Designing a minibinder against a sigma factor domain

A protein surface that mixes hydrophobic and charged side chains sets a binder two tasks: it must cover the oily groups closely while leaving the charges with partners or with access to water. The target here, an RNA polymerase sigma factor 70 region 4 type 2 domain-containing protein from Bacteroidota, presents such a surface to a helical minibinder of 66 residues. All structures and binding outcomes below are computed, and none is measured.

Target sequence: MSTDTVLWLNFRKGDKQAFAALYHRYCSIMTNICLRISPDSAIIKDCIHDLFVEMWKNRTRLALPVSVKAYLVRSVQRKIIRQLKRRRLDLYAFPAEALHEVGTVSCVEKAIIAEQLRQEQQENIRRAIRVLTRRQQEAVYLKFYADLSYPEIAGKMCISTDAIYNLISKAIGNMQETFSKTNFPTL

Starting binder: DDDDWVDILAGGSPRLIAFMRYALAAVREFNRRNKDDDDDAESRRRRPRRIARVIDDARETFDILV

Each round makes two substitutions in the best design so far. Substituted residues always belong to the binder.

Round 1 makes A23→R in helix 2, where alanine rests on target F144, and I64→V in helix 3, where isoleucine has no lasting contact. The predicted verdict is much worse binding. The variant cannot be placed reliably on the target. Arginine may be too large and polar for the alanine's space, although its effect is not isolated.

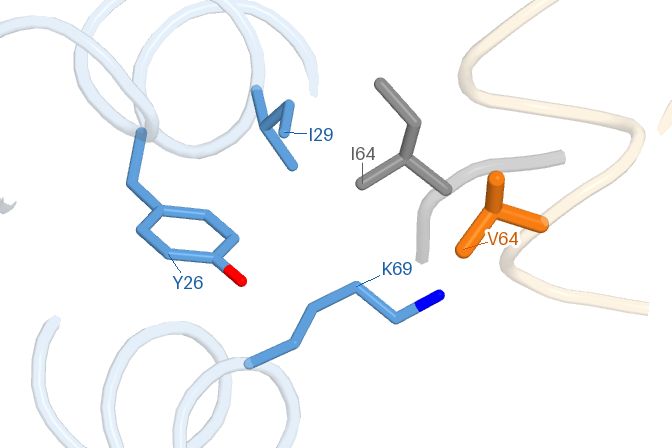
I64→V, overlaid on the earlier pose, with the old side chain gray, the new one orange, and target Y26, I29 and K69 blue. Dashes in these pictures mark polar contacts in a single prediction; only those that persist from model to model count as bonds in the text.

Round 2 makes P48→L and A52→I in helix 3. The proline lies against target Y165, N166 and S169, and the alanine against Y150 and Y165. The variant is predicted to be a far weaker binder. No dependable pose emerges, suggesting that this closely fitted stretch lacks room for bulkier side chains.

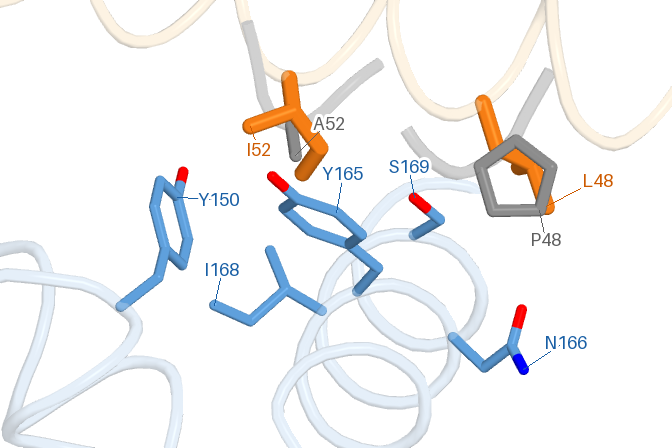
P48→L and A52→I with target Y150, Y165, N166 and S169.

Round 3 combines D3→P, at a loop residue salt-bridged to target R130, with L9→H, at a helix 1 residue touching target I129, V140 and Y141. Modelled association seems to hold, and the starting design is kept. The salt bridge disappears and histidine only grazes target R126. The binder also shifts, which may offset these losses.

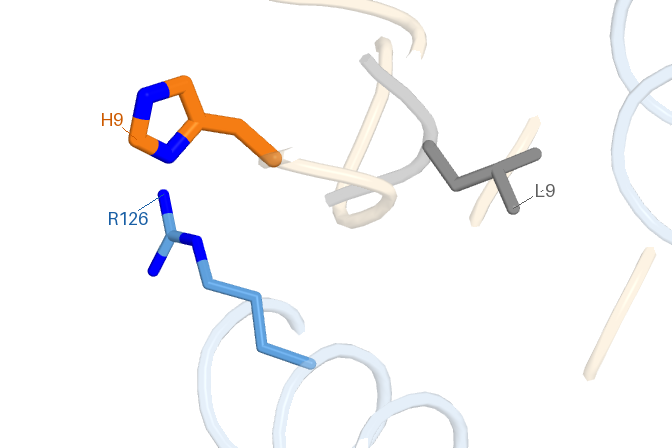
L9→H with target R126, the old binder overlaid on the new pose.

Round 4 makes A23→V, against target F144, and R59→P in helix 3, where arginine hydrogen-bonds to the F144 backbone and pairs with target D147. What follows is a large predicted impairment. Valine still meets F144, but proline loses the arginine's contacts, and binder I55 leaves target K143 and I172 as the pose moves. Proline, which can also distort a helix, is the likelier cause.

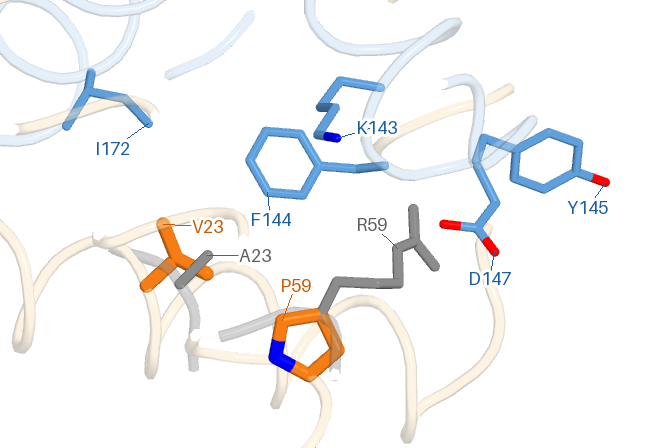
A23→V and R59→P with target K143, F144, D147 and I172.

Round 5 makes V6→Q in helix 1, where valine touches target I129 and R130, and L65→Y at an unengaged position in helix 3. The pair is neutral for predicted binding and is not retained. In a shifted pose, glutamine finds target Q137, perhaps trading one contact for another, while tyrosine finds no steady partner.

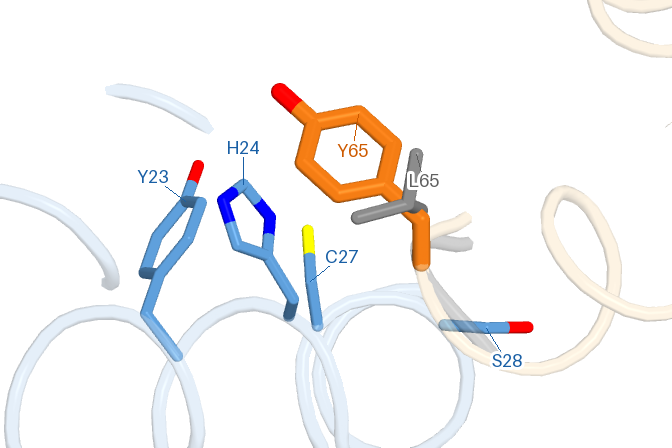
L65→Y with target Y23 and H24, the old binder overlaid on the new pose.

Round 6 makes L16→Q and R32→E in helix 2. The leucine sits on target F144 and Y145, and the arginine has no stable contact. Taken together, the substitutions appear to favor computed binding, and both are carried forward. Glutamine stays against Y145, while glutamate remains unengaged. An amide may suit this position better than a hydrocarbon, but the altered net charge could also matter.

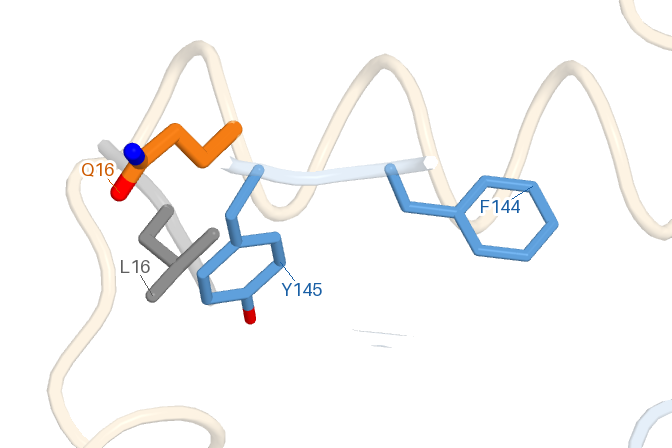
L16→Q with target F144 and Y145.

Round 7 pairs I17→T in helix 2, where isoleucine touches target Q121 and I125, with P48→I, facing target Y165, N166 and S169. The computed verdict is sharply worsened binding, with no reliable pose. Both variants lacking P48 have now fared this way, which suggests that its compact ring matters, though neither changes it alone.

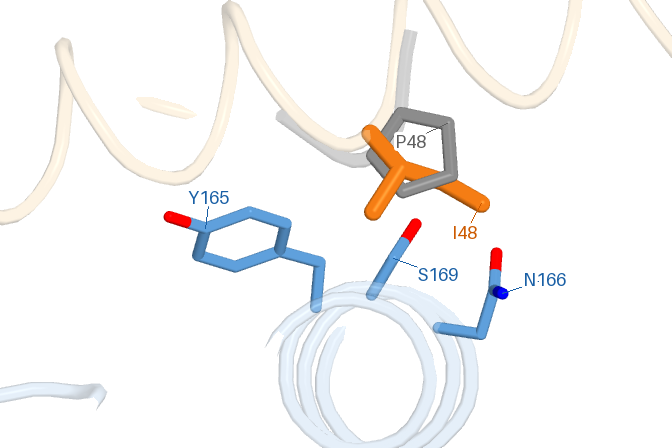
P48→I, overlaid on the earlier pose, with target Y165, N166 and S169.

Round 8 makes I8→A in helix 1, beside target Y141, and T61→V in helix 3, where threonine has no steady partner. The variant is the stronger predicted binder and becomes the best design so far. Alanine still reaches Y141, and valine now meets target V53. Replacing a hydroxyl with a methyl plausibly helps this hydrophobic contact, but either substitution could supply the gain.

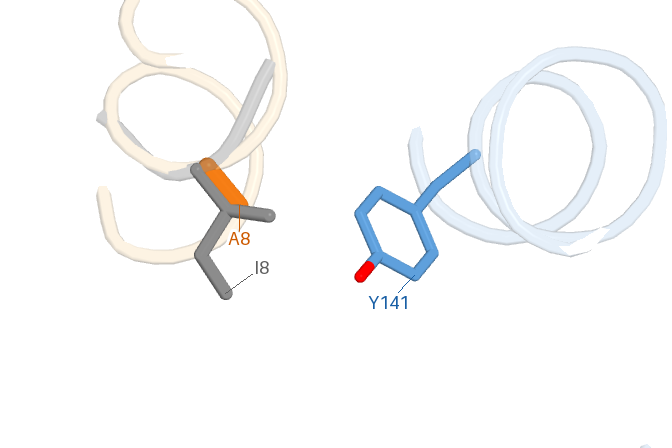
I8→A with target Y141, the old binder overlaid on the new pose.

Round 9 makes A10→M in helix 1, against target R126, and I55→L in helix 3, against target K143, F144 and I172. Modelled association seems to deteriorate. Methionine adds target I125 and I129, but binder D7 loses its salt bridge to R126, and leucine misses K143. The added bulk or altered branching may disturb neighboring interactions.

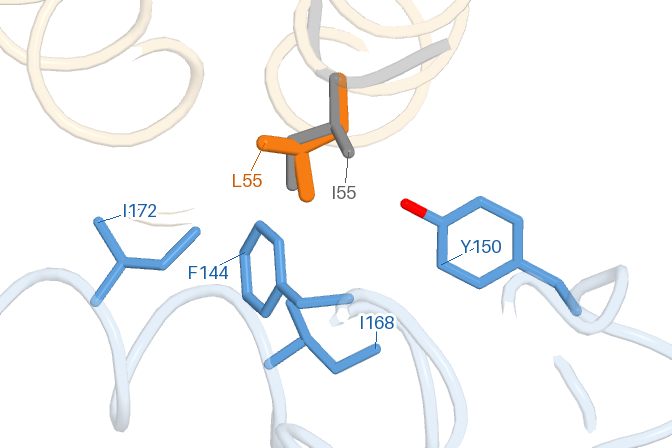
I55→L with target F144, Y150 and I172, the old binder overlaid on the new pose.

Round 10 makes M20→Y and E29→R in helix 2. The methionine contacts target I125, F144 and Y145, while the glutamate lies near the like-charged target D50. The expected result is impaired binding. Yet tyrosine adds target M175, and arginine forms salt bridges with target D46 and D50, so the contacts do not explain the loss.

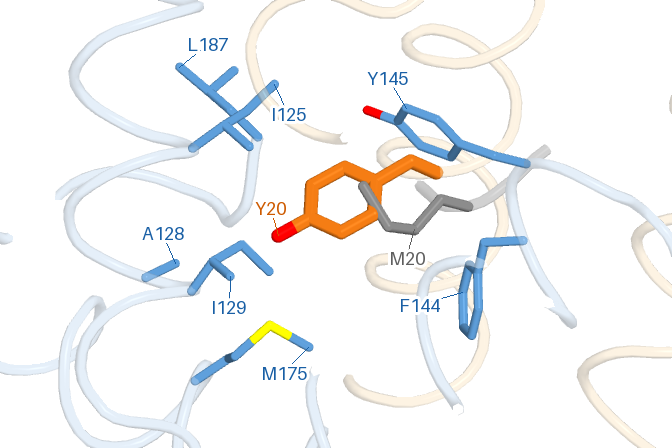
M20→Y with target I125, F144, Y145 and M175.

Round 11 makes W5→L and D7→E in helix 1. The tryptophan covers target Q137, E138 and Y141, and the aspartate pairs with target R126. The change is neutral for computed binding and is set aside. These contacts survive a shift in pose, with leucine adding target R134 and glutamate R130. Keeping hydrophobic and acidic character may be enough here.

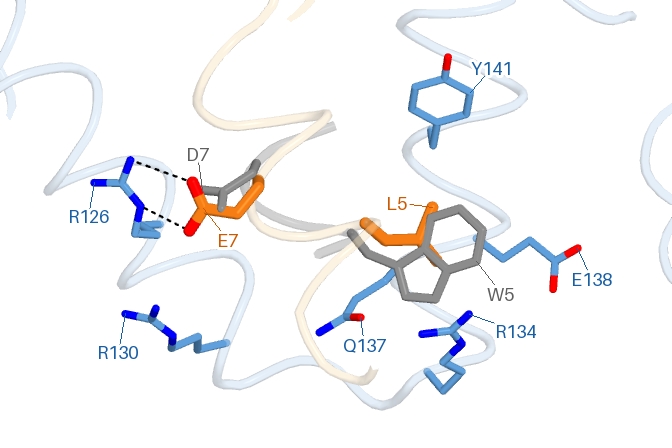
W5→L and D7→E with target R126, R130, R134, Q137, E138 and Y141.

Round 12 makes D7→N, at the salt bridge to target R126, and E29→D, near target D50. As a pair they appear neutral in the prediction, and neither is kept. The pose moves, asparagine hydrogen-bonds to R126, and the new aspartate has no steady contact. Reduced attraction and reduced repulsion may cancel.

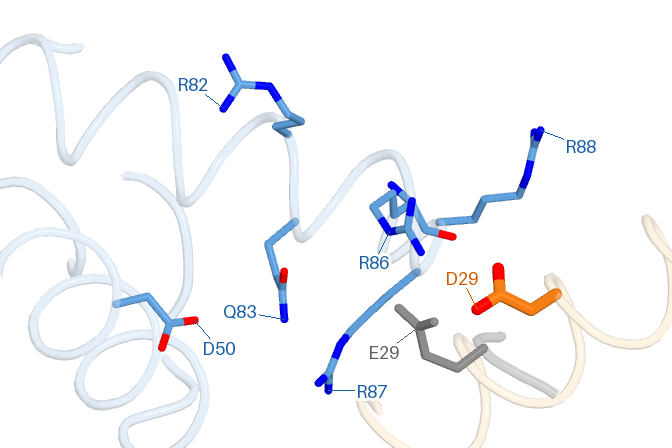
E29→D with target D50, Q83 and R86.

Round 13 makes V27→L in helix 2, against target I172, and R59→M, where arginine engages target F144 and D147. The verdict is a steep fall in predicted binding. Leucine retains I172, and methionine touches target K143 and F144 but forms neither the hydrogen bond nor the salt bridge. Because methionine suits helices, lost polar interactions are a plausible cause shared with round 4.

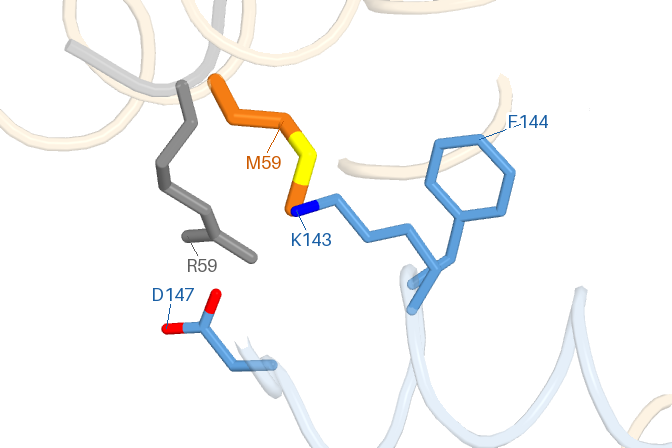
R59→M with target K143, F144 and D147.

Round 14 makes D4→E, at an unengaged position in helix 1, and E29→W, near target D50. The variant is predicted to bind neither more strongly nor more weakly, and is not adopted. In a shifted pose, glutamate pairs with target R134 and tryptophan lies on target L35 and P39, without evident benefit.

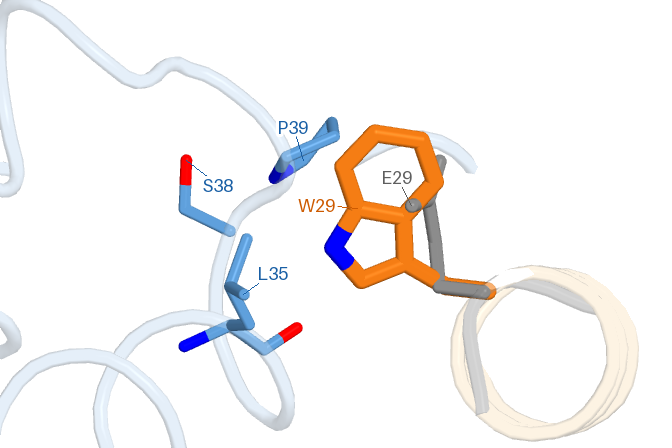
E29→W with target L35, S38 and P39, the old binder overlaid on the new pose.

Round 15 makes R21→F in helix 2, where arginine just brushes target Q121, and A52→S, against target Y150 and Y165. Computed association seems to hold, leaving the best design so far unchanged. Phenylalanine meets target Q121, I125 and F179. Serine preserves the alanine's contacts, including a backbone hydrogen bond to Y150, probably because it is also small.

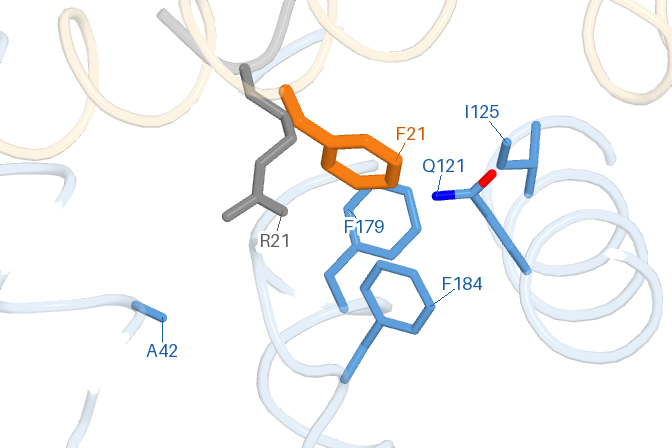
R21→F with target Q121, I125 and F179.

Round 16 makes Q16→V and Y22→I in helix 2. The glutamine by now hydrogen-bonds to the backbone of target Y145, and the tyrosine touches target H49. What follows is impaired binding in the model. Both replacements keep their neighbors, but the hydrogen bond is gone, and binder L9 and M20 lose Y145. With round 6, this suggests a preference for glutamine at position 16.

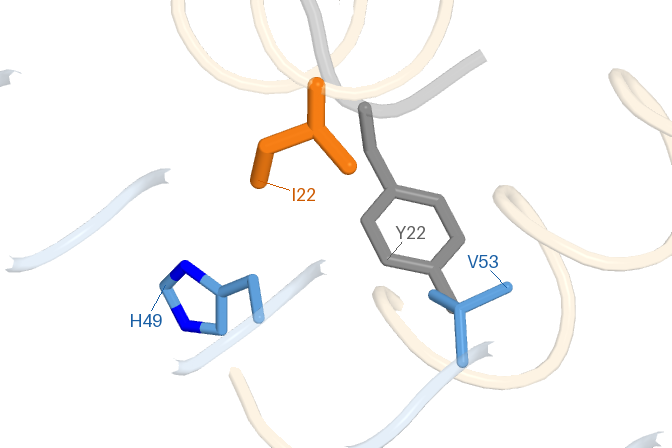
Y22→I with target H49 and V53.

Round 17 makes W5→Y, over target Q137, E138 and Y141, and M20→L, against target I125, F144 and Y145. The pair is neutral for predicted binding and is not retained. The pose shifts, tyrosine keeps the tryptophan's partners, and leucine gives up only I125. Similar chemistry probably explains the tolerance.

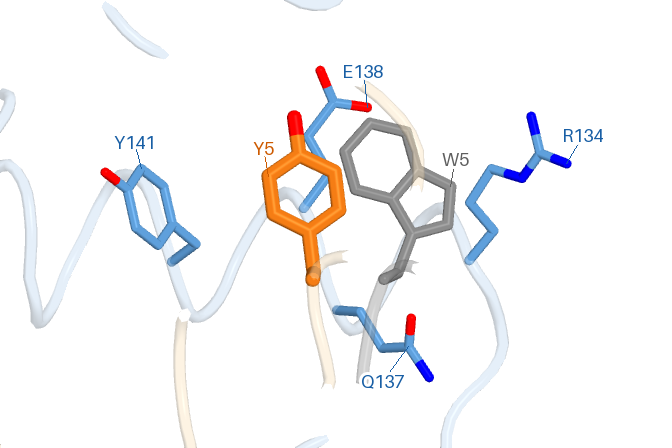
W5→Y with target R134, Q137, E138 and Y141.

The best design overall comes from round 8 and carries I8→A, L16→Q, R32→E and T61→V. It is predicted to bind far better than the start, and its interface is modelled with confidence.

Final binder: DDDDWVDALAGGSPRQIAFMRYALAAVREFNERNKDDDDDAESRRRRPRRIARVIDDAREVFDILV

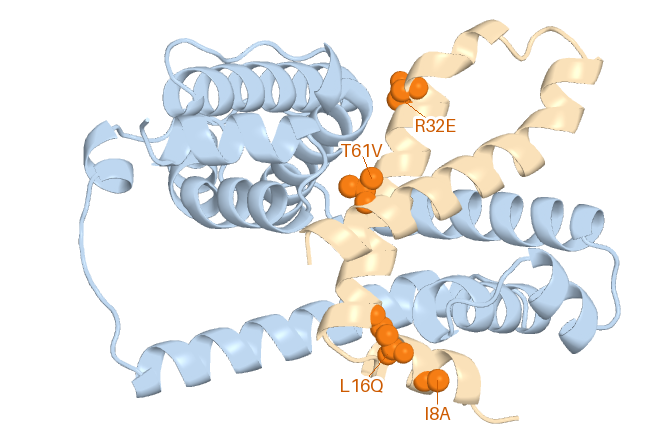
The final complex, with the target pale blue, the binder pale orange and the substituted side chains as orange spheres.

The predictions favor a binder that surrounds target F144 and I172 with hydrophobic side chains, supplied by binder F19, M20, A23, L24, V27 and I55. They also favor proline at binder position 48, small residues at 23 and 52, arginine at 59 to engage target D147 and the F144 backbone, and glutamine at 16 beside target Y145. Alanine suffices at position 8, and valine at 61 joins binder I64 and L65 on a second patch around target F19, V53 and W56. Helix 1 is more permissive, accepting tryptophan, tyrosine or leucine at position 5.

Because the substitutions come in pairs, each preference is an inference. Within that limit, the predictions argue against enlarging binder positions 23 or 48, placing a bulky residue at 52, removing the polar groups at 16 and 59, or adding bulk at 10 and 20 merely to gain contacts.